# Side-chain substitutions in a minibinder for cob(I)yrinic acid a,c-diamide adenosyltransferase

The surface covered by this binder combined a patch of two phenylalanines, an exposed tyrosine, and several loops offering polar side chains and backbone groups. It belonged to a bacterial cob(I)yrinic acid a,c-diamide adenosyltransferase, and the binder was a helical protein of 79 residues.

Target sequence: MESLGLLHLYYGDGKGKTTAAMGLALRALGSGKRVVIVQFLKGGQSGEIPLLERLGATVYRGKAGQKFVFQMNEAEKAATRALQNKNLAAALAQPCDLLVLDEAGSAWELDMVDKALLQQAVLHRPAGQECVLTAHAAPGWMLDAADYLTEMCCRRHPYQKGIAARKGVEY

Starting binder: GLSEEEEREKLLKEIEEEMEKEQKKRGENSSEDYRMMIKWLRVTYPSPKQLRVLLKGVKGKNQKEVIEAIALHDKHFSN

In silico complex, binder last:
């Protein structure tokens, strides 16, 4: 029996995009599925990543330092872009039932990934492979292709009351 | 009133103008740095609500202080 492989896009200005993708990864792992996660432009501490790895997920993280892309010189951007492409190529070289491409929208829009490779990975993925994309702003083709299209809209946030980001919640 | 997209672009322009004004007062002439920051903000803040919060945090600030304000905001909203 062929399994159905659908495309999810979680995007917008609200909290929950990466959290939802990691929750789906946990569910897939709990069902004995093979999970590969690529986090574009991310490398800081986050409490869920070591646990997902312990549970059998393969995780590629795409940032060695703390600079935003807009703070990078051309050499730093080239090295960062090369890391994104290396991670994506490695993820595509192995079988998986769920492919998570976290911050794919940012990687696309900031030209920090091979756009043809990313688009092919999503639109021409193996039959039956589930795929999850996250984005802040998303390019039109991601919006058009998604089977599950979910916008996370910030309606209220404790940042507005001066509450700091907290370990175990934001990271 | 303005559409959400028009308001977002207006806010991005206001942020750029604030940073250029502060750059001029300090004698710096590097519009390339702010152009890339504005592109990054356009990607990262798809709605005017968060840009309005950010604009309040960046008014009258130098580049270092602007980056610190962005980093504080991003810590809450990157996930």
């Amino acid at each position: 029996m062929e399994s159905l492989g659908l495309l999810h896009l979680y995007y917008g200005d609200g909290k929950g995009k990466t959290t939802a993708a990691m929750g789906l990864a946990l569910r897939a792992l709990g069902s004995g599925k093979r999970v590969v996660i690529v986090q574009f432009l991310k490398g800081g501490q986050s409490g869920e990543i070591p646990l997902l790895e312990r549970l059998g997920a393969t995780v590629y993280r795409g940032k060695a330092g703390q600079k935003f892309v807009f703070q990078m010189n051309e050499a730093e951007k080239a090295a960062t872009r090369a890391l994104q492409n290396k991670n994506l190529a490695a993820a595509l070289a192995q079988p998986c039932d769920l492919l998570v491409l976290d911050e794919a929208g940012s990687a696309w829009e900031l030209d920090m990934v091979d756009k043809a490779l990313l688009q092919q990975a999503v639109l021409h993925r193996p039959a039956g492979q589930e795929c999850v994309l996250t984005a802040h702003a998303a390019p039109g083709w991601m919006l058009d292709a998604a089977d599950y299209l979910t916008e996370m809209c910030c309606r209220r946030h404790p940042y507005q009351k001066g509450i700091a980001a907290r370990k175990g919640v934001e990271y | 009133g303005l559409s959400e997209e028009e308001e977002r672009e207006k806010l991005l322009k206001e942020i750029e103008e604030e940073m250029e004004k502060e750059q001029k007062k300090r004698g710096e002439n590097s519009s390339e740095d702010y152009r890339m920051m504005i592109k990054w903000l356009r990607v990262t803040y798809p709605s005017p609500k968060q840009l309005r919060v950010l604009l309040k945090g960046v008014k009258g600030k130098n580049q270092k202080e602007v980056i610190e304000a962005i980093a504080l905001h991003d810590k809450h909203f990157s996930n």

Every structure here was predicted, and each gain or loss in binding was computed from those models, not measured. Each mutant was compared with the parent sequence, meaning the best design up to that point. Residues belong to the binder unless assigned to the target.

## H73F/F77V

H73F/F77V produced a large predicted loss. In the parent sequence, both helix 4 residues rested against the target's Tyr159, and Phe77 also met its His157. The mutant could not be placed reliably. Shrinking Phe77 to valine may have removed useful packing, although either substitution could have been responsible.

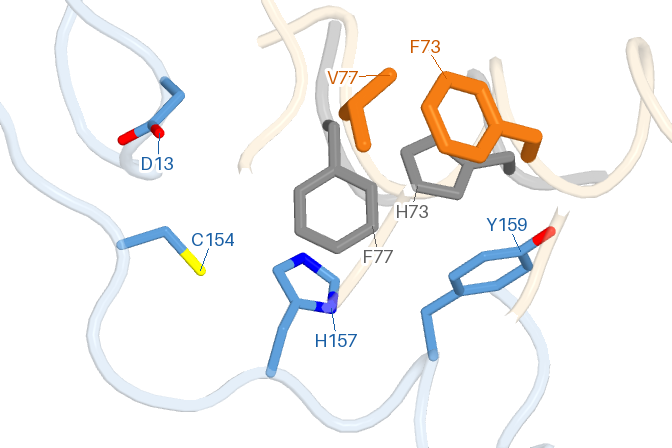
H73F/F77V, with old side chains in gray, new ones in orange, and target Asp13, Cys154, His157 and Tyr159 in blue. Each close-up shows one of several predicted models, with close polar atoms joined by dashes; the text follows the consensus of the predictions, so the two can differ.

## I67L/A71Y

A predicted loss followed I67L/A71Y, also in helix 4. Ile67 had only grazed target Phe70 and Gln71, while Ala71 sat against target Phe68. Tyrosine may have been too bulky for alanine's place, but there was no dependable model of the complex to check.

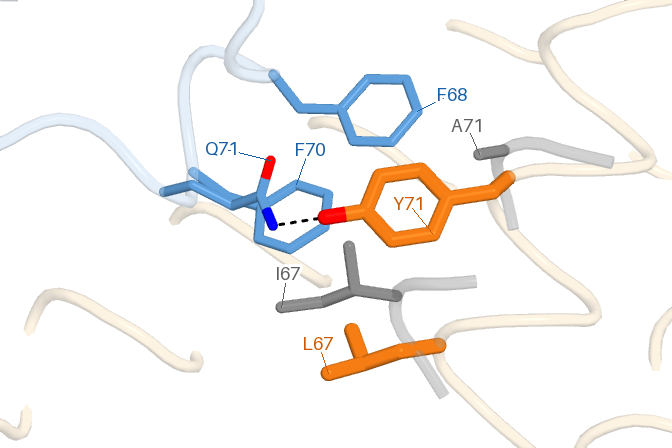
I67L/A71Y beside target Phe68, Phe70 and Gln71.

## A71S/N79H

A71S/N79H gave a predicted loss. The terminal Asn79 had hydrogen-bonded to target Lys42 and to the target backbone at Gly16, Lys17, Thr18 and Glu170. With the mutant's placement uncertain, plausible causes included disturbing those bonds and setting a polar serine against target Phe68.

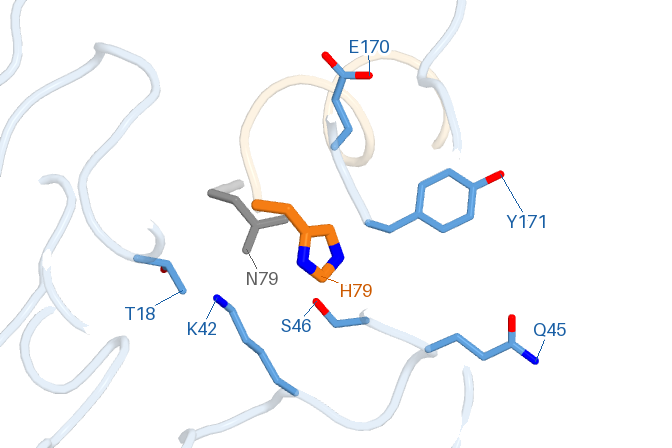
N79H among target residues including Thr18, Lys42 and Glu170.

## W40I

The single substitution W40I brought a predicted loss. From helix 2, Trp40 had spanned target Phe68, Phe70 and Leu110, and without it no convincing binding arrangement emerged. Isoleucine is hydrophobic too, so the size and flat face of the indole ring probably mattered.

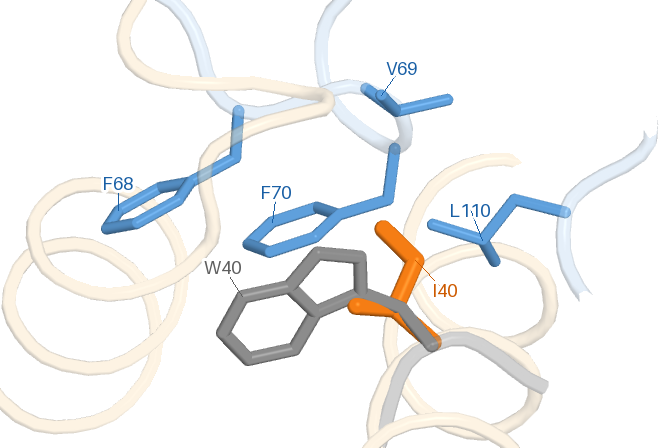
W40I laid onto the earlier design's pose, with target Phe68, Val69, Phe70 and Leu110.

## L72E/H73W

Predicted binding was essentially unchanged by L72E/H73W. Both helix 4 positions still touched target Tyr159, and Glu72 added contact with target Ala164 and a hydrogen bond to the backbone of its Ala165. Elsewhere, Val43 lost a backbone hydrogen bond to target Ala137. The changes may have offset one another, and the starting design remained the parent sequence.

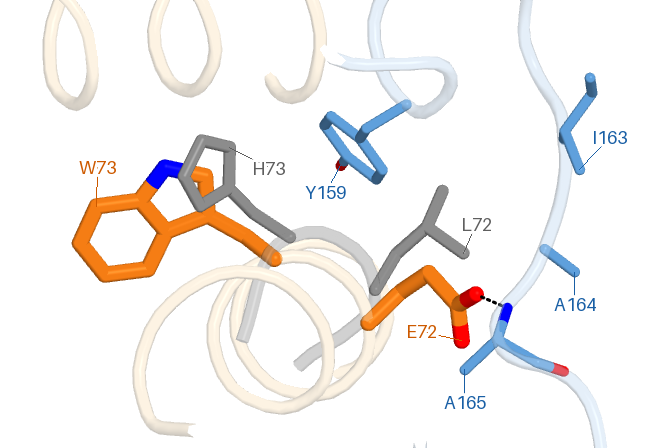
L72E/H73W near target Tyr159, Ile163, Ala164 and Ala165.

## H73W

On its own, H73W delivered a predicted gain and became the parent sequence. Tryptophan lay against target Tyr159 as histidine had, presumably offering a broader aromatic surface. Comparison with the previous mutant suggested that Glu72 had cancelled this benefit despite its extra contacts, perhaps because partly burying a charge is costly.

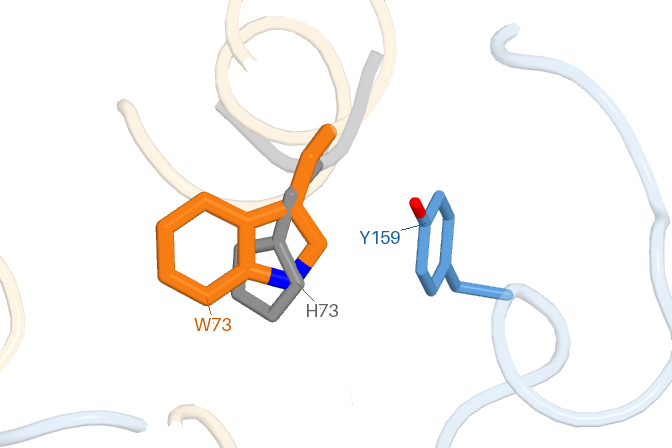
H73W next to target Tyr159.

## D74I/K75R

With D74I/K75R came a large predicted loss. In helix 4, Asp74 had contacted target Phe68, and Lys75 had reached target Ala165 and Tyr171. Isoleucine beside an aromatic ring and arginine for lysine both looked chemically reasonable, yet the complex could not be modelled with confidence. The old contacts did not explain why.

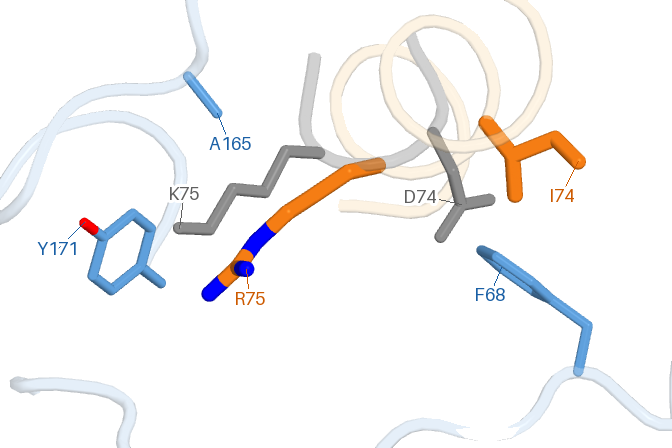
D74I/K75R with target Phe68, Ala165 and Tyr171.

## L54I

L54I resulted in a predicted loss. Neither side chain at this helix 3 position touched the target consistently, but other contacts disappeared, including that between Val53 and target Gln160. Any effect was probably indirect, through the binder's own packing.

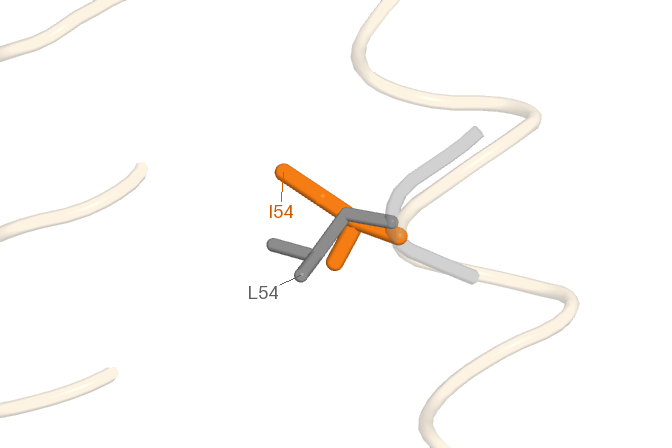
L54I, with no target residue close enough to be drawn.

## Y45R

For Y45R, the outcome was a predicted loss. Tyr45, in the loop after helix 2, had leaned on target His136, whereas arginine only brushed target Ala137. Giving up the aromatic contact may have outweighed the new contacts made elsewhere.

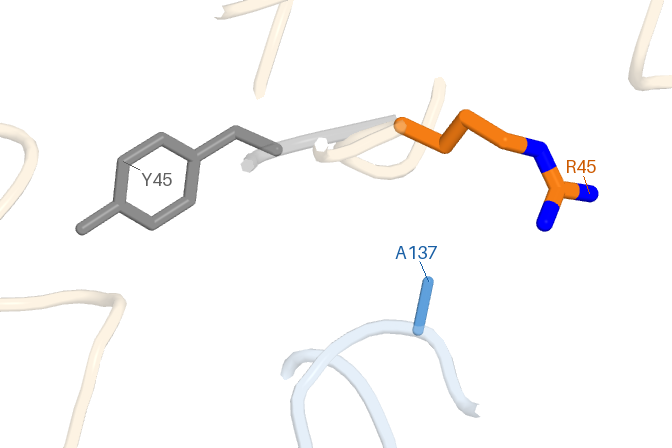
Y45R near target Ala137, with the old binder laid onto the new pose.

## V43L/H76Y

V43L/H76Y caused a large predicted loss. Val43 in helix 2 had touched target Glu109 and Leu110. His76 in helix 4 had nestled among target His157, Tyr159, Ala164 and Ala165, hydrogen-bonding to the target backbone at Ile163 and Ala165. The longer tyrosine may not have fitted that niche, though the mutant had no reliable placement and Leu43 could have contributed.

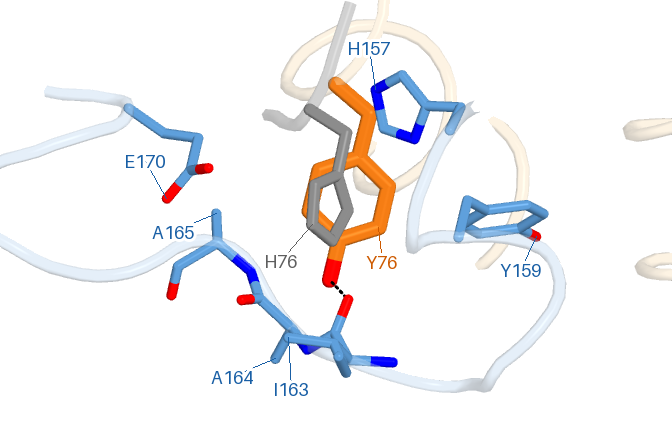
H76Y amid target residues including His157, Tyr159, Ile163 and Ala165.

## Q50F/H76S

The predicted loss from Q50F/H76S was large. Gln50 in helix 3 had hydrogen-bonded to the backbone of target Asp13, which a phenylalanine side chain cannot do, and serine was probably too short to replace the contacts of His76. No trustworthy complex emerged, and the two effects could not be separated.

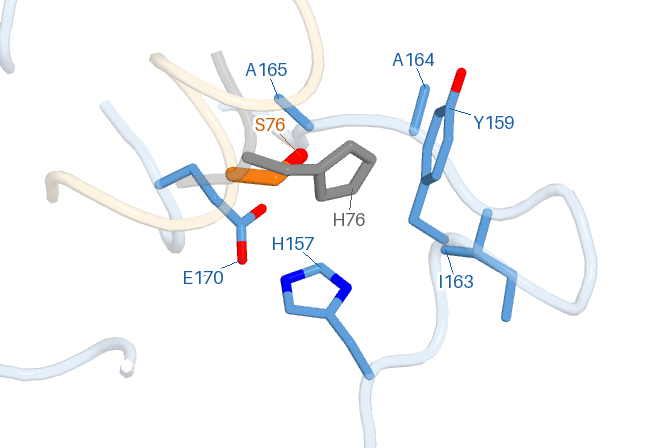
H76S with target residues including His157, Tyr159, Ile163 and Ala165.

## M37I/D74Y

M37I/D74Y registered a predicted loss. Ile37 in helix 2 preserved methionine's contact with target Phe70, while Tyr74 stayed against target Phe68 and added a hydrogen bond to target His136. However, Ser47 and Lys49 lost their hydrogen bonds to target Asp13 and Cys154, respectively. The local additions may have come at the expense of the wider fit.

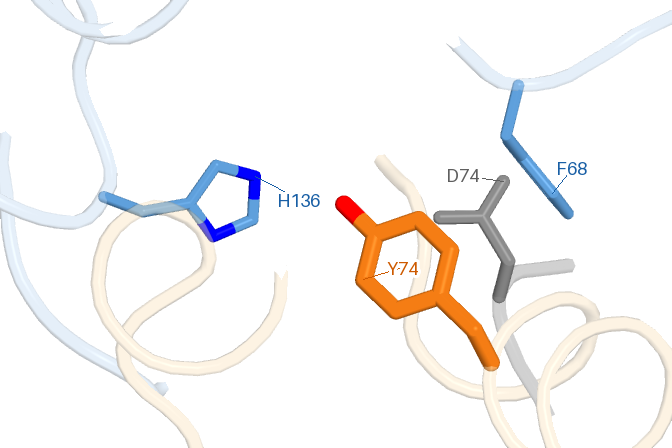
D74Y beside target Phe68 and His136.

## T44Q/Y45R

T44Q/Y45R yielded a large predicted gain, and both substitutions joined H73W in the parent sequence. At the end of helix 2, Thr44 had bonded to target His136 through its backbone. Gln44 hydrogen-bonded to both Ser106 and His136 of the target, and Arg45 settled against target Ala137.

Because Y45R alone had done worse in the same background, the improvement pointed to glutamine, whose longer side chain could plausibly reach more polar partners. Whether arginine helped in its company remained open.

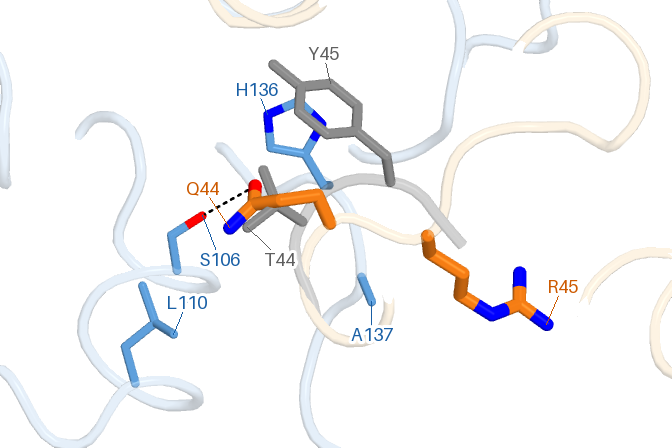
T44Q/Y45R with target Ser106, Leu110, His136 and Ala137.

## D33L/M36E

Pairing substitutions in helix 2 as D33L/M36E led to a predicted loss. Leu33 reached target Phe70 and Gln71, where aspartate had made no lasting contact. Glu36 still touched target Phe70, but it put a carboxylate where methionine had offered a nonpolar surface, a likely mismatch for that ring.

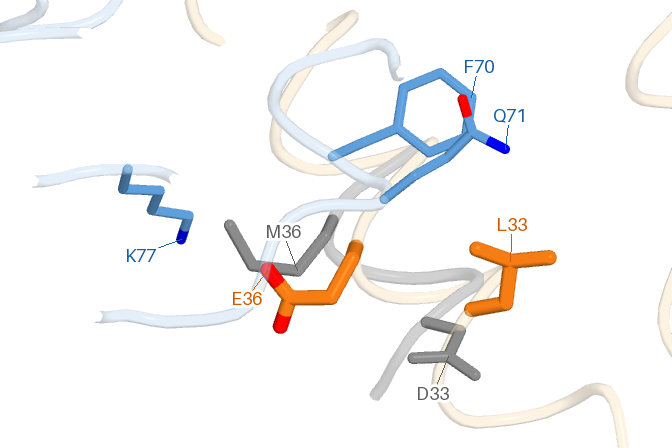
D33L/M36E near target Phe70, Gln71 and Lys77.

## Q44F/A69I

Q44F/A69I showed a large predicted loss. Phe44 remained against target His136 but lacked glutamine's hydrogen bonds. Position 69 in helix 4 only skimmed target Tyr159 before and after, making the missing bonds the likelier cause, though neither substitution was tested alone.

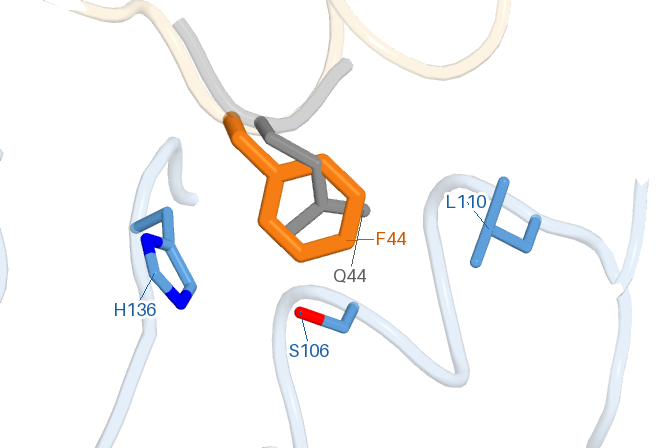
Q44F with target Ser106, Leu110 and His136.

## D33L/L54I

D33L/L54I earned a predicted gain and was carried forward. Leu33 again met target Phe70 and Gln71, now with Met36 intact, while position 54 made only glancing contact with target Tyr159 as either residue. The added nonpolar packing was the more plausible explanation, since L54I alone had been unfavorable, although that was in an earlier parent sequence.

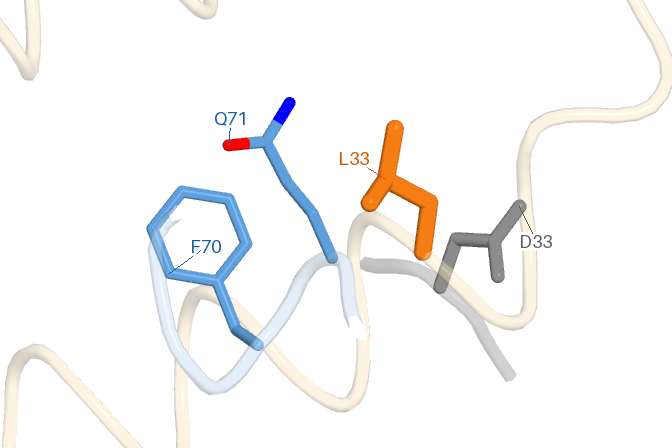
D33L beside target Phe70 and Gln71.

## The design with D33L/T44Q/Y45R/L54I/H73W

The best design overall carried these five substitutions. It showed a large predicted gain over the start, with a confidently modelled interface.

Final sequence: GLSEEEEREKLLKEIEEEMEKEQKKRGENSSELYRMMIKWLRVQRPSPKQLRVILKGVKGKNQKEVIEAIALWDKHFSN

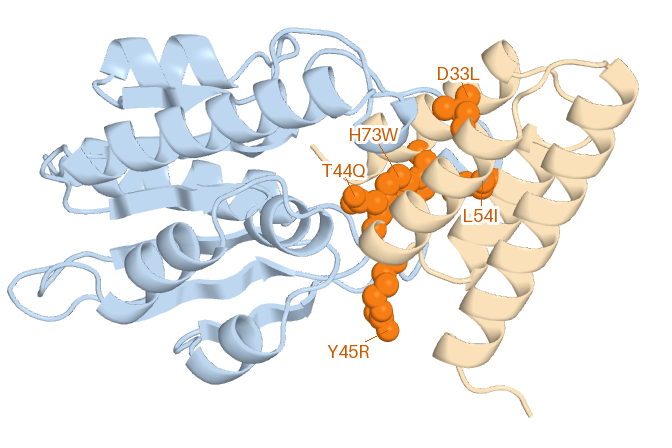
The whole final complex, with the target in pale blue, the binder in pale orange, and side chains that differ from the start as orange spheres.

## What this target wanted from a binder

Around target Phe68 and Phe70, the predictions favored broad nonpolar coverage: tryptophan at binder position 40, supported by Leu33, Met36, Met37 and a small Ala71. Around target Tyr159, they favored tryptophan at 73, with Leu72, His76 and Phe77 retained. Near target Ser106 and His136, they favored a polar side chain with reach, supplied by Gln44 alongside Arg45.

The predictions argued against shrinking Trp40, introducing Arg45 without Gln44, or placing glutamate against the aromatic patches from positions 36 or 72. Mutants that replaced Asp74 or the hydrogen-bonding Gln44, Gln50, His76 or Asn79 also fared worse, though that evidence came only from paired substitutions. Extra contacts alone did not ensure a predicted gain, and the best designs matched each side chain to the chemistry of the surface it faced.